# Binding a hydrophobic site with a charged rim on a polyketide cyclase

This site on a polyketide cyclase from Actinomycetota mixes leucines and aromatic rings with several arginines. A binder must cover the greasy surface while accommodating charges that are costly to bury. Here a 72-residue minibinder takes on that problem through successive swaps. Every structure and binding effect described is computed, not measured.

Target: MARYSFVDEWLVPASPEAVYALLSRPVRYPEWWGDAFLRGEGDEGPAAPGKRARLLTRGLLPYRLRWELVCLEAAPPTRLVSGITGDFEGEGIWTIAEAPGGGTRAVLEWNVDVRKPLVRELTPLLRPLFAWNHGWAMRRGHERIVSLLETGAGRRSPLLPKLVEARAQAIPPVG

Starting binder: DPYKRAGRFFLAAWLPIAELDDDPEPPLTLEEAREFVRRARERIDAAEFSSLDEVGDAIFDLRNEFEREVAQ

Backbone model:
């Protein structure tokens, strides 16, 4: 009964395809979202139903969570649905679309129970802490994906096909 | 100062979680976790904040410094 529901929006100056390519490879999250994702192991390549990624993550405060994503639905470039098990249990849904004014709007719906015993018993007192941690991890991920897809214009990397596409469609961040 | 109060609350709420964490390989020992909280409170008390994001950034910076110190 330690249920948390969050909705987060990312605005990224790149194509939906470029954003989807990064979000659909959770084993690779540590490469760009390393502030929160320490390790990913499992099925490589873009998401497909049944593919799994075992994740070691950390919060803003020194604490580790071990959990697994299982792809339930992958509809490139618009939608990813994952089942979640382990220290988190529930589901995560990315919805990805062109943003008004250009670039991409990516929305995460994150609906999970936290399965750590003490957290489970103290959930009402801990909600603000875990909300703050989730918001921090999402803000860092947002900043990292924007930085990656903007700066990729001048780099040659293993992600080159996605970065070339993103550079052609990138717009400056608002604000 | 609401942002300092929030940061102090989050540290206080976190410490019992760290003390009772059942992870097989916790990032900090109990003594390290207590020292982290002490230094984090000092960092928060010494700074000015205009958002919870800024509090989080200060704590994250300290966490990175602390992890480097412990690894050495």
């Amino acid at each position: 009964m330690a249920r948390y529901s969050f909705v987060d929006e990312w605005l990224v100056p790149a194509s939906p395809e470029a954003v989807y390519a990064l979000l659909s490879r959770p084993v690779r999250y540590p490469e760009w979202w390393g502030d929160a994702f320490l390790r990913g192991e499992g099925d490589e390549g873009p998401a497909a139903p049944g593919k799994r990624a075992r994740l070691l993550t950390r919060g803003l405060l020194p604490y580790r969570l071990r959990w697994e994503l299982v792809c339930l639905e992958a509809a490139p470039p618009t939608r990813l649905v994952s089942g979640i098990t382990g220290d988190f249990e529930g589901e995560g849904i990315w919805t990805i679309a062109e943003a008004p004014g250009g670039g991409t709007r990516a929305v995460l719906e994150w609906n999970v129970d936290v399965r750590k015993p003490l957290v489970r018993e103290l959930t009402p007192l801990l909600r603000p802490l875990f909300a703050w941690n989730h918001g921090w991890a999402m803000r860092r991920g947002h900043e990292r994906i924007v930085s990656l897809l903007e700066t990729g214009a001048g780099r040659r990397s293993p992600l080159l096909p996605k970065l070339v596409e993103a550079r052609a469609q990138a717009i400056p961040p608002v604000g | 100062d609401p942002y300092k109060r929030a940061g102090r609350f989050f540290l206080a709420a976190w410490l019992p979680i760290a003390e009772l964490d059942d992870d097989p390989e916790p990032p900090l020992t109990l003594e390290e976790a207590r020292e982290f909280v002490r230094r984090a409170r000092e960092r928060i008390d010494a700074a000015e904040f205009s958002s919870l994001d800024e509090v989080g950034d200060a704590i994250f910076d300290l966490r990175n410094e602390f992890e480097r110190e412990v690894a050495q």

## Helices 1 and 3 at the hydrophobic patch

Trial 1, G56K/E67R, changes binder Gly56, which grazes target Leu60 and Trp132, and Glu67, which pairs with target Arg58. Predicted affinity hardly changes, and the starting design remains the current lead. The pose shifts, Lys56 packs against target Leu60, Trp132 and Trp136, and Arg67 finds no steady partner. The added packing may offset the lost salt bridge.

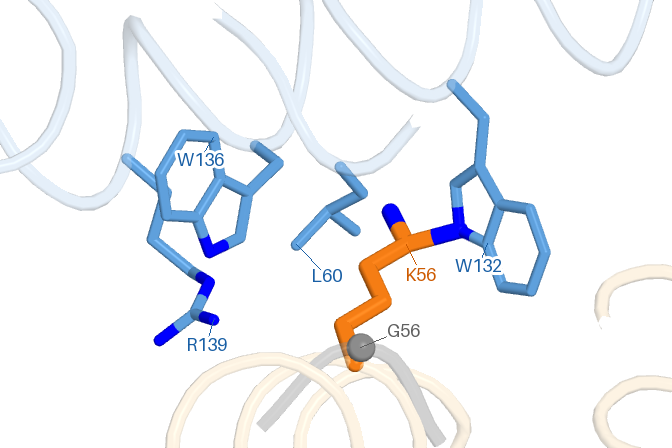
G56K beside target Leu60, Trp132, Trp136 and Arg139, with the old side chain gray, the new one orange and target residues blue. The close-ups each come from a single predicted structure, whose polar contacts are dashed; some don't hold up in repeat predictions, and the text doesn't count them.

Trial 2 is F9I/F10H/D23S/L28V. Binder Phe9 brushes target Leu125, Phe10 packs against Pro128, Leu129 and Trp132, Asp23 pairs with Arg66, and Leu28 rests on Pro62. The swaps yield a far looser predicted binder and are dropped. No reliable pose emerges. Polar histidine may suit Phe10's greasy surroundings poorly, but any of the swaps could contribute.

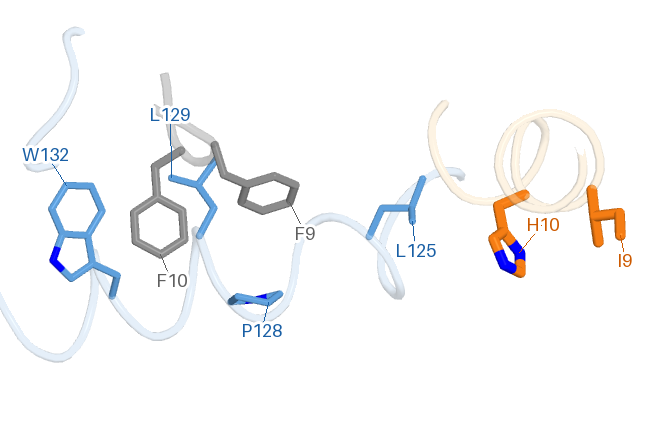
F10H and F9I laid onto the earlier pose, near target Leu125, Pro128, Leu129 and Trp132.

Trial 3, R63F, replaces a binder arginine that hydrogen-bonds to the backbone of target Gly59 and Leu60 and packs against Pro62 and the like-charged Arg58. Predicted binding improves, making this the current lead. Phe63 only skims target Arg58, while binder Phe10 gains target Leu60 and Leu61, and binder Trp14 moves its backbone hydrogen bond from Pro62 to Leu60. Relief of charge repulsion probably lets the binder settle differently.

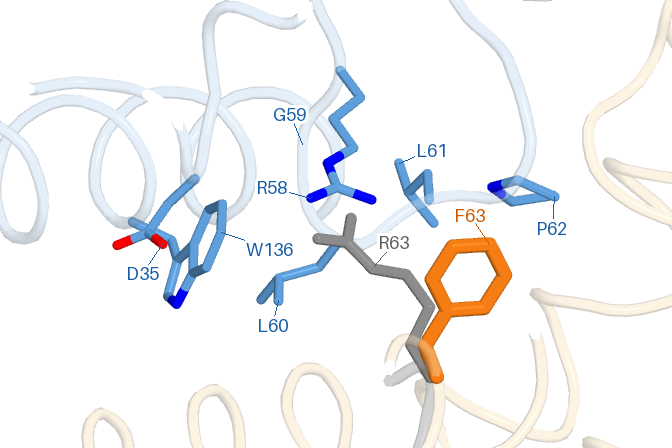
R63F with target Asp35, Arg58, Gly59, Leu60, Leu61, Pro62 and Trp136.

Trial 4, F10Q/A13R, alters binder Phe10, now against target Leu60, Leu61, Leu129 and Trp132, and Ala13, which just reaches Leu129. The pair is predicted to reduce affinity sharply and is discarded. The model finds no dependable pose, plausibly because both swaps bring polar groups to a hydrophobic surface.

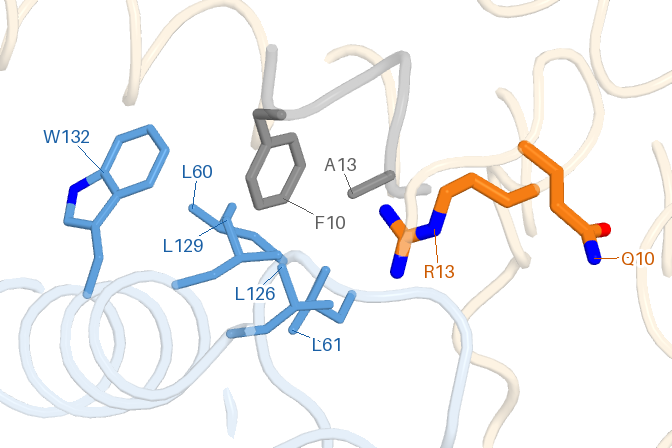
F10Q and A13R laid onto the earlier pose, near target Leu60, Leu61, Leu126, Leu129 and Trp132.

## The flanks of the patch

Trial 5 is D23K/F60M. Binder Asp23 pairs with target Arg66 and Lys116, and Phe60 packs against target Asp35, Arg58, Leu60, Trp136 and Arg140. The combination is unfavorable for predicted binding and is not kept. Lys23 forms neither salt bridge, and Met60 loses Asp35 and Arg140. Reversing a charge beside basic residues is a likely cost, though the swaps cannot be separated.

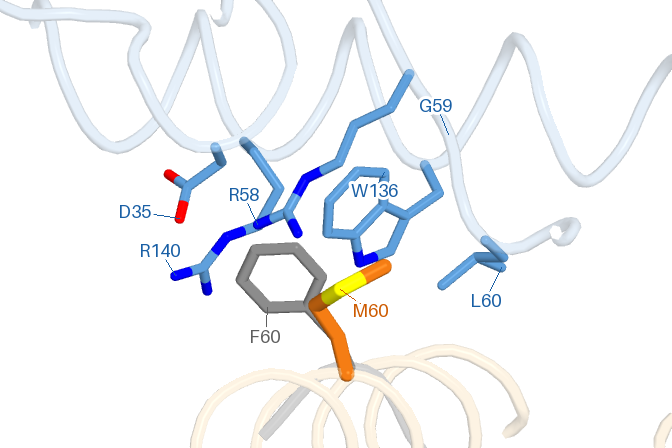
F60M with target Asp35, Arg58, Gly59, Leu60, Trp136 and Arg140.

Trial 6 is I17W/L20T/L52I/G56V. Binder Ile17 packs against target Pro62, Tyr63 and Leu118, and Leu20 grazes Leu118 and Leu122. Binder Leu52 rests on target Trp132, while Gly56 lightly meets Leu60, Trp132 and Trp136. Computed affinity falls steeply, so the current lead stands. Trp17 adds target Val119 and Leu126, Val56 packs more fully, Ile52 keeps Trp132, and Thr20 only brushes Leu118. Binder Asp57 loses a hydrogen bond to target Trp136. The extra bulk may disturb the fit, but the contacts do not explain so large a fall.

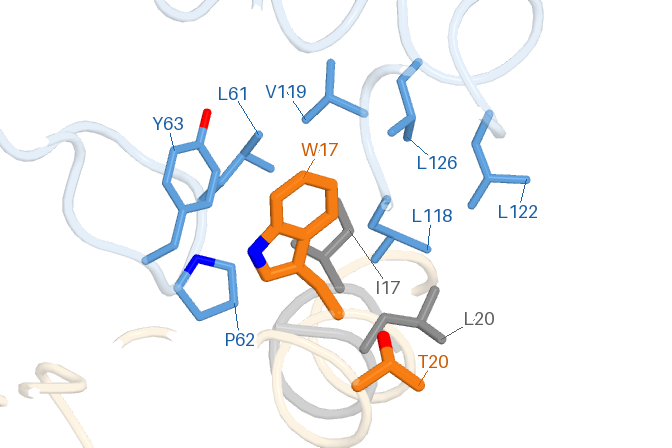
I17W and L20T with target Leu61, Pro62, Tyr63, Leu118, Val119, Leu122 and Leu126.

Trial 7, I17Y, changes only that binder isoleucine against target Pro62, Tyr63 and Leu118. It yields a looser predicted binder and is set aside. Tyr17 leaves target Pro62 and reaches Leu122 and Leu126. Together with the tryptophan variant, this suggests that a compact aliphatic side chain fits better than a large ring.

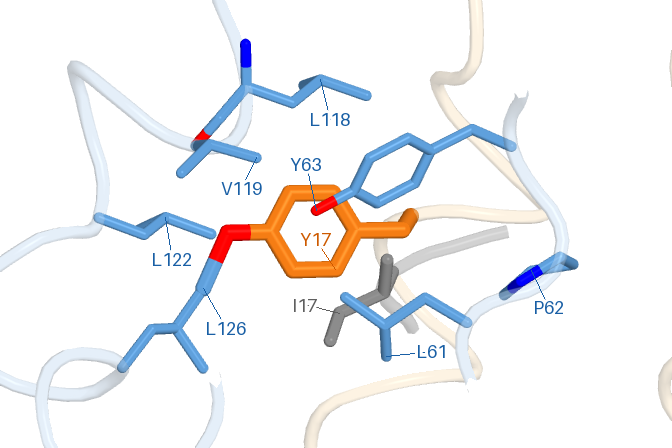
I17Y with target Leu61, Pro62, Tyr63, Leu118, Val119, Leu122 and Leu126.

Trial 8 is F10M/W14I/P27E/F60W. Binder Phe10 and Phe60 sit as before, Trp14 packs against target Leu61 and Pro62 while hydrogen-bonding to Leu60's backbone, and Pro27 skims target Pro62 and Arg64. Predicted binding weakens greatly, and nothing carries forward. Met10 keeps its partners and Glu27 pairs with target Arg64 and Arg66, but Trp60 loses target Leu60 and Arg140, and Ile14 retains only Pro62. The new salt bridges apparently cannot make up for the losses.

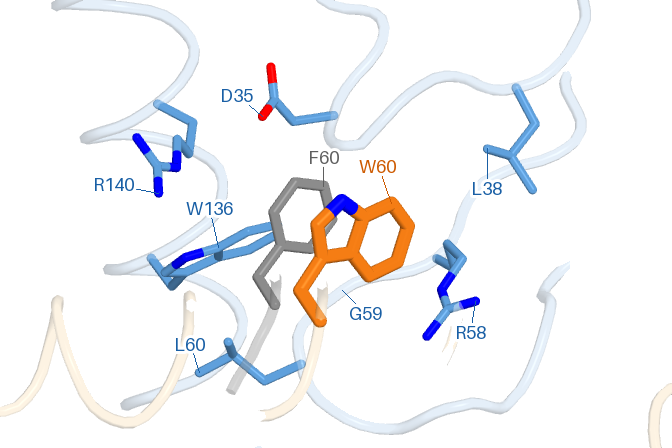
F60W with target Asp35, Leu38, Arg58, Gly59, Leu60, Trp136 and Arg140.

## The charged rim

Trial 9, F63L/N64K, changes binder Phe63, which skims target Arg58, and Asn64, which hydrogen-bonds to it. The pair is predicted to enhance affinity and gives the new current lead. Leu63 lightly touches target Arg58 and Leu60, and Lys64 forms a salt bridge with target Asp35. That pairing may help, as may the smaller side chain at 63.

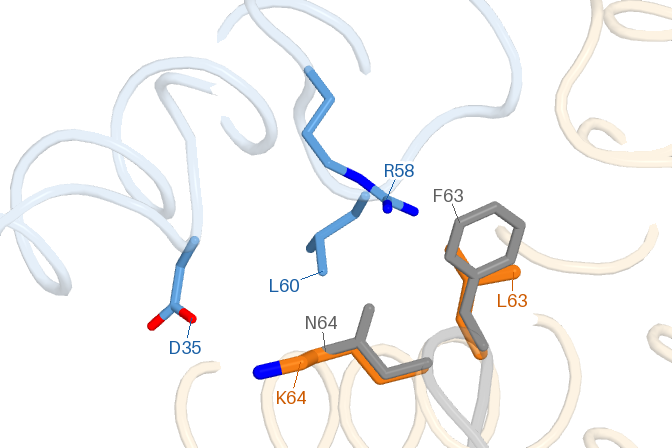
N64K and F63L with target Asp35, Arg58 and Leu60.

Trial 10 is D53E/F60E. Binder Asp53 pairs with target Arg139, and Phe60 packs against target Asp35, Arg58, Leu60 and Trp136. The swaps are roughly neutral for predicted binding and are not adopted. Glu53 keeps its salt bridge. Glu60 hydrogen-bonds to target Trp136 and pairs with Arg140, but lies near the like-charged Asp35, so gains and costs may cancel.

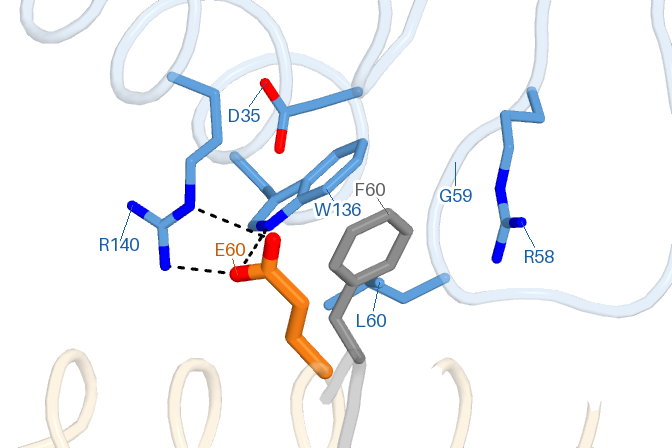
F60E with target Asp35, Arg58, Gly59, Leu60, Trp136 and Arg140.

## Around the target's Pro62 loop

Trial 11, P16E/P26A/T29S/A33R, changes binder residues that have no steady target contact. Predicted affinity increases, and all these swaps enter the current lead. Arg33 hydrogen-bonds to the backbone of target Pro62, while the other new residues stay out of contact. Binder Glu25 also gains a salt bridge with target Arg66, perhaps because removing neighboring Pro26 frees the loop. No single swap can claim the gain.

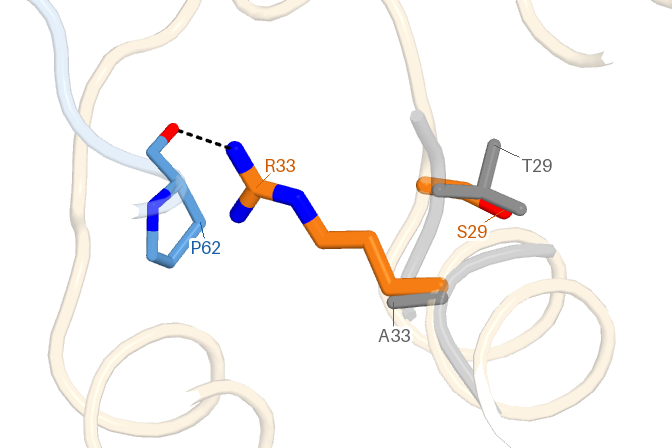
A33R and T29S with target Pro62.

Trial 12, W14I/F60R, replaces binder Trp14, on the target's Leu60–Pro62 stretch, and Phe60, against target Asp35, Arg58, Leu60 and Trp136. It yields a much looser predicted binder and is dropped. No trustworthy pose results. Isoleucine cannot donate tryptophan's hydrogen bond, and Arg60 might be repelled by target Arg58 and Arg140.

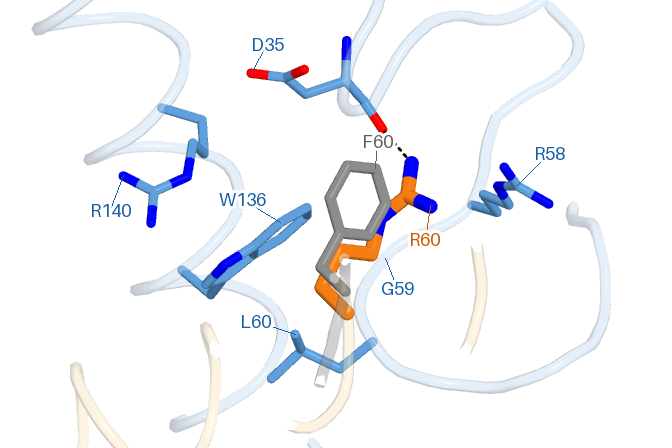
F60R laid onto the earlier pose, near target Asp35, Arg58, Gly59, Leu60, Trp136 and Arg140.

Trial 13, W14F, changes only the binder tryptophan that packs against target Leu61 and Pro62 and bonds to Leu60's backbone. Predicted binding is greatly weakened, so Trp14 stays. Phe14 keeps the packing partners but loses the hydrogen bond. The indole NH, also absent from both isoleucine variants, is probably important, and ring size may matter too.

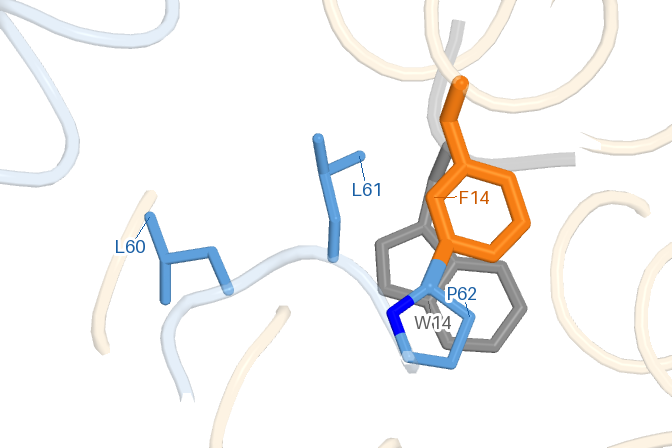
W14F with target Leu60, Leu61 and Pro62.

Trial 14 is A13K/A18K/R33Q/F60G. Binder Ala13 grazes target Leu129, Ala18 packs against Pro62, Arg33 bonds to that proline's backbone, and Phe60 sits as before. The set is predicted to reduce affinity severely and is discarded. The pose shifts, and each new residue makes only glancing contact. Lost packing at 18 and 60 and the missing hydrogen bond at 33 may all contribute.

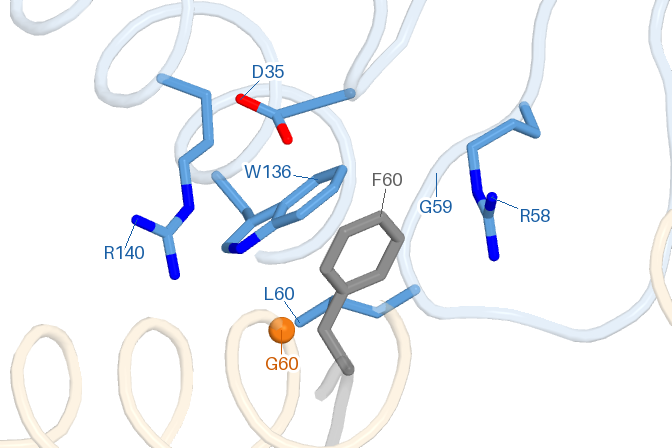
F60G with target Asp35, Arg58, Gly59, Leu60, Trp136 and Arg140.

Trial 15, E25L/E67L, replaces binder glutamates paired with target Arg66 and Arg58, respectively. It is strongly unfavorable for predicted binding and is not kept. Leu25 merely brushes target Arg66, Leu67 grazes target Leu163, and binder Arg33 loses its hydrogen bond. Leaving these arginines without their glutamates is the likely cost, although an earlier design tolerated losing Glu67 alongside G56K.

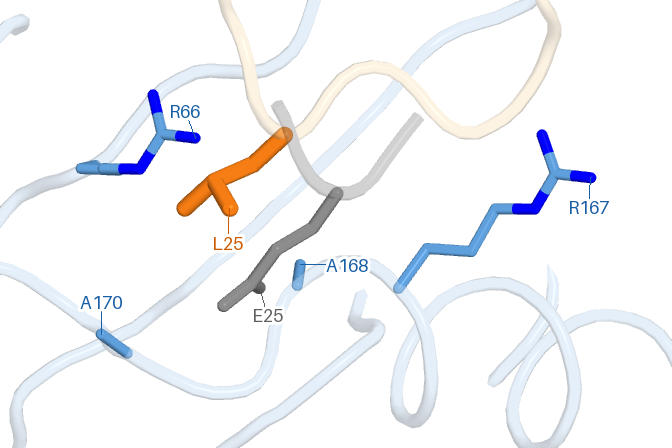
E25L with the old binder laid onto the new pose, near target Arg66, Arg167, Ala168 and Ala170.

## The assembled interface

The best design comes from trial 11 and carries P16E/P26A/T29S/A33R/R63L/N64K. It is predicted to bind far better than the start, with a confidently modelled interface, although the salt bridge between binder Lys64 and target Asp35 is not among its final contacts.

Final binder: DPYKRAGRFFLAAWLEIAELDDDPEAPLSLEERREFVRRARERIDAAEFSSLDEVGDAIFDLLKEFEREVAQ

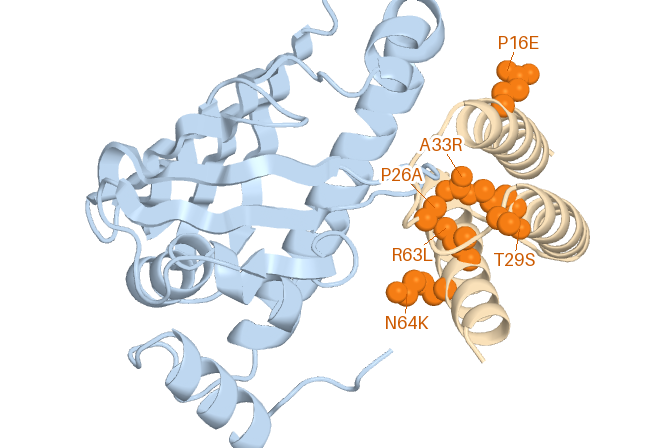
The final complex, with the target pale blue, the binder pale orange and side chains that differ from the start as orange spheres.

## What this target wants

The predictions favor a hydrophobic center on binder helix 1. Tryptophan at 14 bonds to target Leu60's backbone, and isoleucine at 17 packs against target Pro62, Tyr63 and Leu118. Single swaps support both choices. Phenylalanine at 10, against target Leu129 and Trp132, is supported only by combined swaps.

On helix 3, the predictions favor an uncharged hydrophobic residue at 63 and phenylalanine at 60, where glutamate is also tolerated alongside D53E. Around the rim, they favor acids: binder Asp21 for target Lys116, Asp23 and Glu25 for Arg66, Asp53 and Asp57 for Arg139, and Glu67 for Arg58. Binder Arg33 adds a hydrogen bond to the backbone of target Pro62.

The predictions argue against replacing Trp14, large rings at 17 and arginine at 63. Less directly, they discourage polar residues at 10 and stripping the rim of its acids.